Fitting a minibinder to the helices of FlgN

A binder that lies across the helices of FlgN, a flagellar export chaperone from Deefgea, meets two kinds of chemistry side by side. Leucine, isoleucine, alanine and tryptophan offer nonpolar surface, while glutamate, arginine and lysine stand among them. The problem is to cover the first group without stranding the charges of the second away from water.

The target sequence was: MIVTQSSELSNAIQTELLEVEQLVALMQREQEVLVSRHLDQISPILELKAQALQQLEVSTRARIEIAQTFNLLTANDVSEFLQSDATTLLQWQALQQQAKLAEMLNRSNAQLVKCHEEANHHLMSLLSKQKNQEMAYSADGRLSHQSGLGRPLDRA

The starting design, an 81-residue minibinder, was: DDDDDDDDDDDDDEMLLWLLFNLGLIDGEELLSEFAEIAENEGDEESKEELKDLMEERRKGTKKFKRKFRRLIRKRRKKKQ

All structures and binding outcomes here were computed, and none was measured in an experiment.

At the start, the binder's first helix laid M15, L16, L19, L20, N22 and L23 against the target, and L25 joined in from the following loop. Binder E34 and R77 formed salt bridges with target R107 and E57, respectively. Each variant added mutations, always in the binder, to the best design so far, called the working design, and was compared with it.

The first variant was G24A/E34M, and predicted affinity fell sharply. Binder G24, in the loop after the first helix, had only grazed target A75, while E34 in the second helix had paired with target R107. The variant could not be placed on the target with confidence. Methionine cannot form that salt bridge, and alanine restricts a loop more than glycine does, so either mutation could have been responsible. Both were dropped.

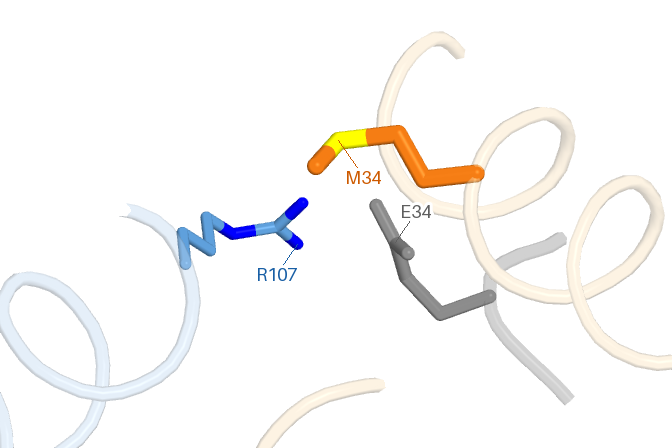
E34M near target R107, with the variant laid onto the earlier pose; the old side chain is gray, the new one orange and target residues blue. The close-ups each come from a single predicted structure, whose polar contacts are dashed; a bond that most other predictions lack is treated as absent in the text.

With L25S, predicted affinity also dropped steeply. The binder's loop leucine had rested against target Q96, and with serine no reliable binding mode emerged. A small hydroxyl side chain offers little of leucine's nonpolar bulk, which may have been needed to cover the target or to hold the loop in shape. The leucine stayed.

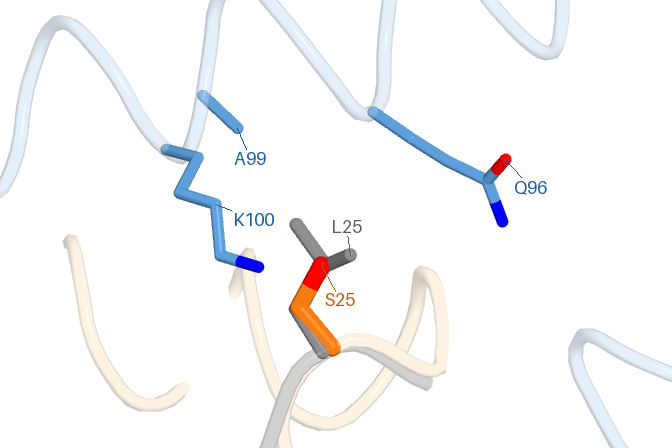
L25S with target Q96, A99 and K100.

D13M raised predicted affinity. In the first helix, binder D13 had hydrogen bonded to target N106, whereas methionine lay against both N106 and R107. Binder L16 also gained contact with target A102, though M15 lost target L53. A flexible, nonpolar side chain can run along the carbon stem of an arginine, and that packing was probably worth more than the hydrogen bond. This became the working design.

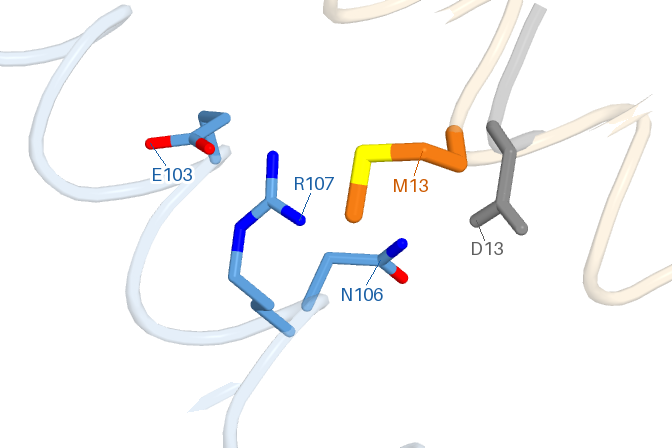
D13M with target E103, N106 and R107.

Next came D12A/L32I, and predicted affinity rose again. Binder D12, in the first helix, had touched target L53 and formed a salt bridge with K49. Alanine kept the L53 contact, and binder D9 took up the bridge, although it also came near the like charge of target E30. Binder W18 lost its contacts with target T60, R61 and I64, and position 32 in the second helix had no lasting contact with either side chain. Alanine suits a helix and a leucine neighbour better than aspartate does, but the mutations were never separated, so neither can take the credit. Both were carried forward.

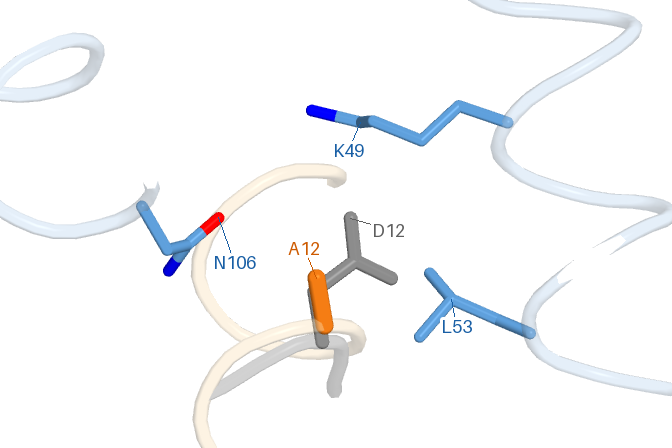
D12A with target K49, L53 and N106.

For D9Q/L25V, predicted affinity fell. Glutamine at binder position 9 escaped the repulsion from target E30 but gave up the bridge to K49, leaving it without a regular partner, and binder A12 lost target L53. Valine in the loop still touched target Q96 and added K100. The cost could have come from either position, and the pair was discarded.

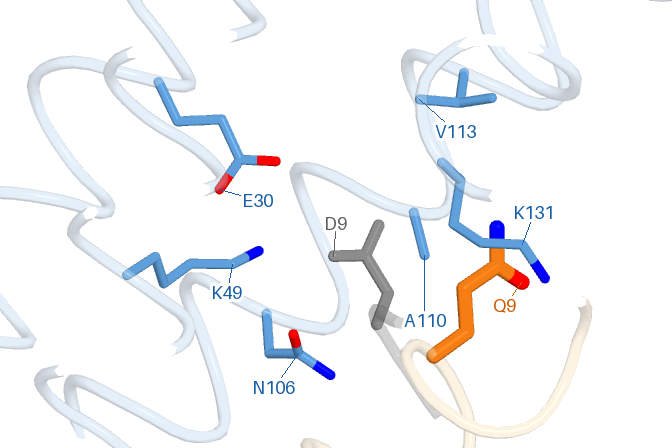
D9Q with target E30, K49, N106, A110, V113 and K131.

L19Q left predicted affinity about level. Binder L19, in the first helix, had sat against target T60 and A99, while glutamine hydrogen bonded to target E16 and touched L56. Binder K63 also reached target L73, and binder R70 approached target R61. A polar partner within reach may have compensated for the lost leucine packing. The working design kept L19.

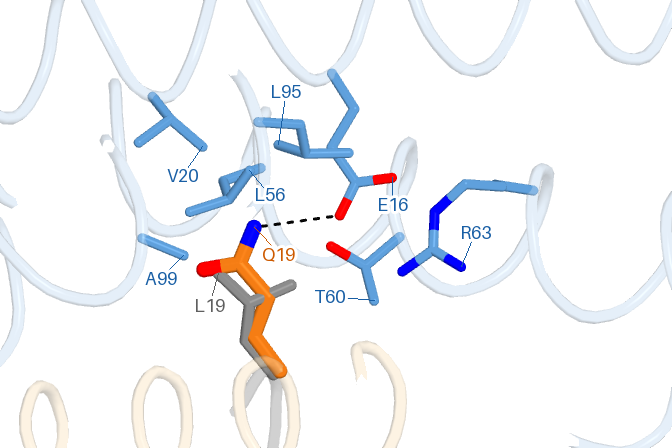
L19Q with target E16, V20, L56, T60, R63, L95 and A99.

Predicted affinity held steady with D6E. Binder D6, in the acidic N-terminal tail, had been close to the like charge of target E117, and the longer glutamate settled against nothing. Relieving that repulsion brought no evident benefit, and the mutation was not kept.

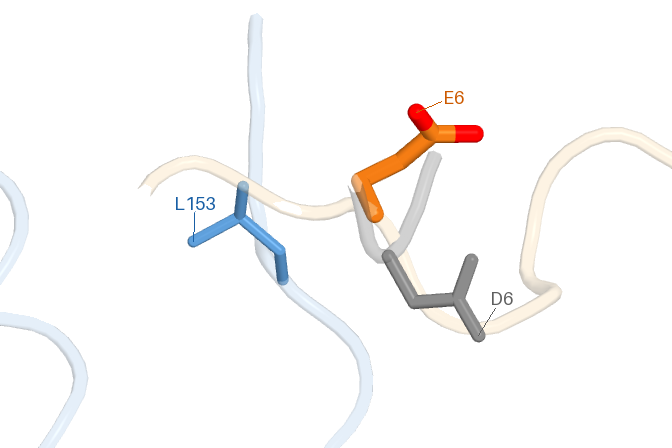
D6E with target L153.

D5L likewise made little difference to predicted affinity. The tail aspartate had had no consistent partner, whereas leucine reached target L46 and V113 as the binder shifted its pose. These nonpolar neighbours suit leucine, but pinning down a flexible tail may have cost about as much as the contact gave. D5 remained.

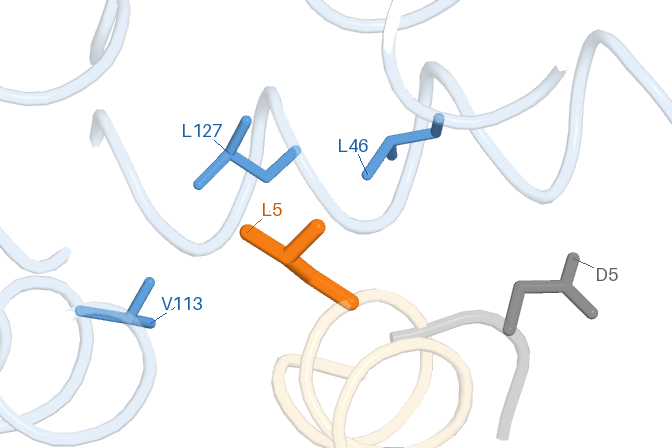
D5L with target L46, V113 and L127, the old binder laid onto the new pose.

With R58A, predicted affinity was essentially unchanged. Neither arginine nor alanine at this position in the binder's third helix engaged the target, which fits the neutral result. The mutation was set aside.

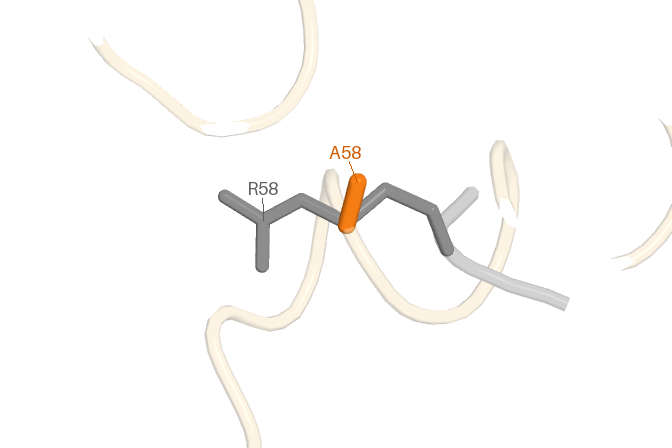
R58A, with no target residue close enough to be drawn.

K66R brought a rise in predicted affinity. From the fourth helix, binder K66 had hydrogen bonded to the backbone of target L73. Arginine preserved that bond and also leaned on target I64, and its broad, flat guanidinium group plausibly let it do both at once. The gain came even though binder R70 moved near the like charge of target R61, and binder A12, M15 and L19 lost contact with target L53, L56 and T60, respectively. R66 entered the working design.

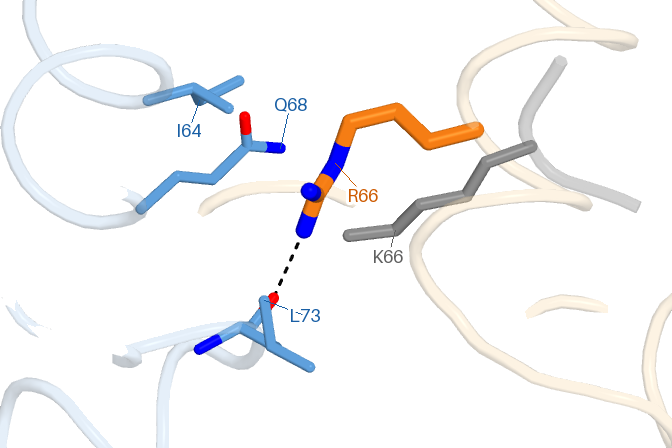
K66R with target I64, Q68 and L73.

When D6E was tried on this new background, predicted affinity fell. Neither acid at binder position 6 held a contact with the target, but the pose shifted and binder M15 regained target L56. The contacts did not explain why a previously neutral mutation now carried a cost. It was dropped.

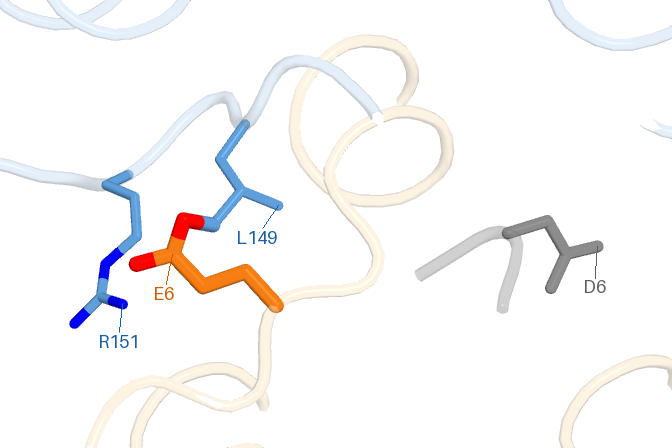
D6E with target L149 and R151, the old binder laid onto the new pose.

L16I gave much the same predicted affinity as the working design. Binder L16, in the first helix, had lain against target A102 and N106, and isoleucine extended this to M27 and E103. Binder L19 and N22 picked up target L56 and T60, respectively, while the bridge from binder R77 to target E57 disappeared. The site appeared to accept either nonpolar shape, and leucine was retained.

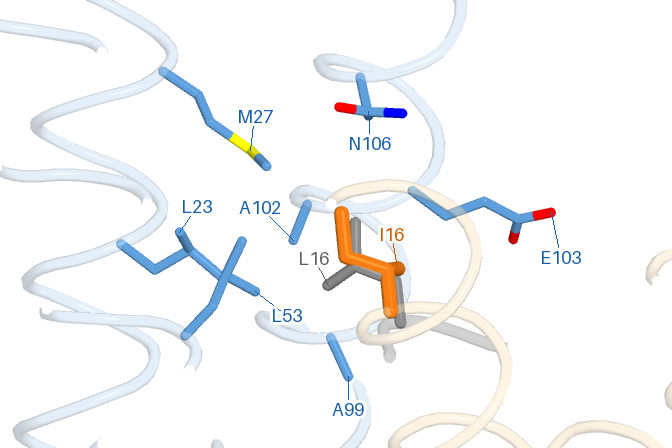
L16I with target L23, M27, L53, A99, A102, E103 and N106.

D9Q on its own lowered predicted affinity. By now binder D9 only brushed target N106 and V113, and glutamine made no lasting contact. Binder A12, M13 and M15 gained target L53, E103 and L56, respectively, but binder R66 came off target I64. Both variants carrying D9Q had lost ground, suggesting that aspartate helped seat the first helix, although no single contact accounted for both results. D9 stayed.

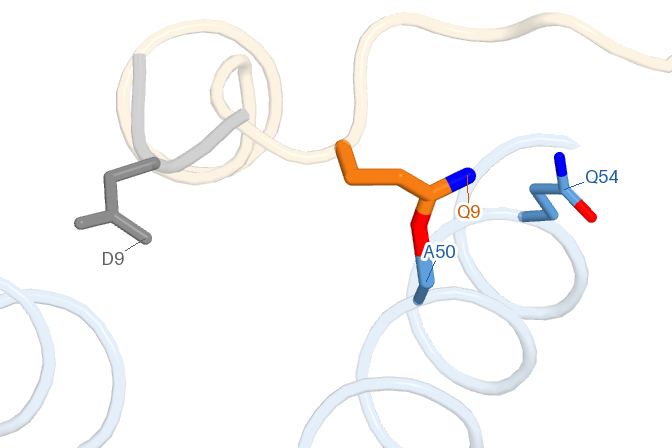
D9Q with target A50 and Q54, the old binder laid onto the new pose.

The pair D5L/I73L produced a fall in predicted affinity. Binder L5 nestled against target I42, L46 and V113, binder D9 gained a backbone hydrogen bond to target N106 and contact with A110, and binder M13 reached target E103. Binder position 73, in the fourth helix, stayed clear of the target before and after. These gains left the decline unexplained. I73L might have disturbed the binder's own packing, but it was never tested alone, and neither mutation was kept.

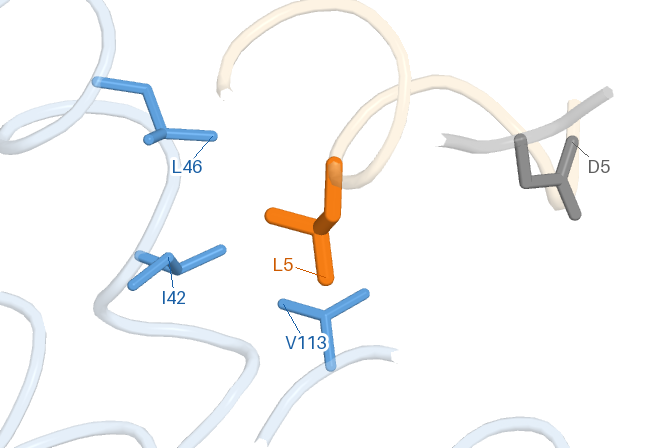
D5L with target I42, L46 and V113, the old binder laid onto the new pose.

Combining D5L/L16I barely moved predicted affinity. Binder L5 again found target L46 and V113, and I16 again spanned target M27, A102, E103 and N106. Binder D9 engaged target N106 and A110, and binder N22 touched target T60. As with each mutation separately, broader contact brought no advantage, so the working design stood.

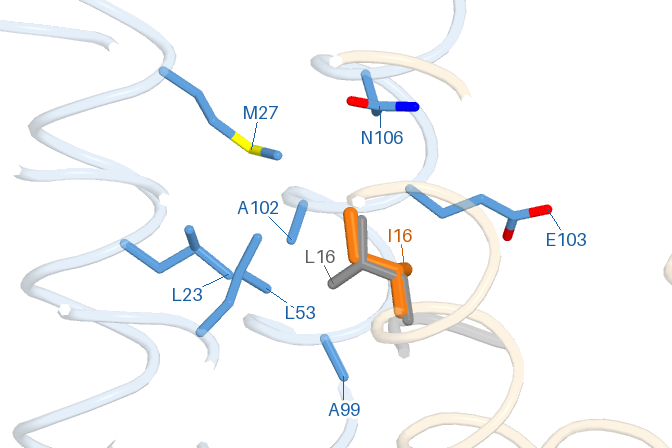
L16I with target L23, M27, L53, A99, A102, E103 and N106.

With D5L/L25V, predicted affinity fell a long way. This time binder L5 found no stable partner. Binder L25 had covered target Q96 and K100, but the shorter valine kept only Q96, while binder L19 regained target T60. Since D5L had been tolerated before and every variant replacing L25 had lost ground, valine was the likelier cause, though it was never isolated. The pair was rejected.

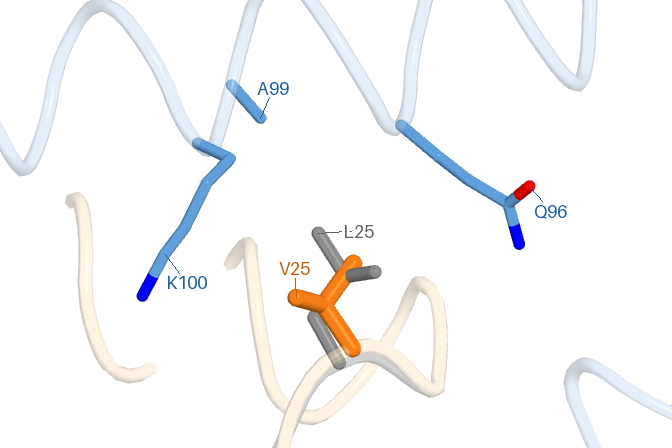
L25V with target Q96, A99 and K100.

The best design overall was therefore D12A/D13M/L32I/K66R, with a confidently modelled interface and a predicted affinity far above that of the start.

Its sequence was: DDDDDDDDDDDAMEMLLWLLFNLGLIDGEELISEFAEIAENEGDEESKEELKDLMEERRKGTKKFRRKFRRLIRKRRKKKQ

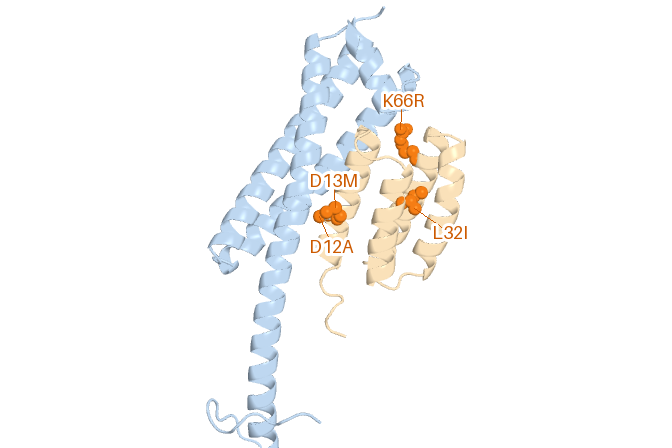
The final complex, with the target pale blue, the binder pale orange and side chains that differ from the start shown as orange spheres.

The predictions favored a largely nonpolar first helix laid along the target from W92 to R107. Binder M13 covered target N106 and R107, L16 met A102 and N106, and L19 and L20 shared A99, with L20 also reaching E103. Binder L23 lay against target W92, L95 and Q96 and made a backbone hydrogen bond to Q96, while L25 covered Q96 and K100. Methionine was preferred to aspartate at position 13, and leucine looked the safest choice at 25. Position 16 accepted isoleucine, and 19 accepted a glutamine that found a hydrogen bond partner.

Around that strip, the predictions favored arginine at binder position 66, bonding to the backbone of target L73 and sharing target I64 with binder N22. The final model also paired an acid at binder 34 with target R107 and a base at binder 77 with target E57, though neither was tested alone. The changes to avoid were shrinking L25, replacing D9 with glutamine, lengthening D6 in the final design, and altering G24 and E34 together. Extra nonpolar contact from the tail brought no predicted gain.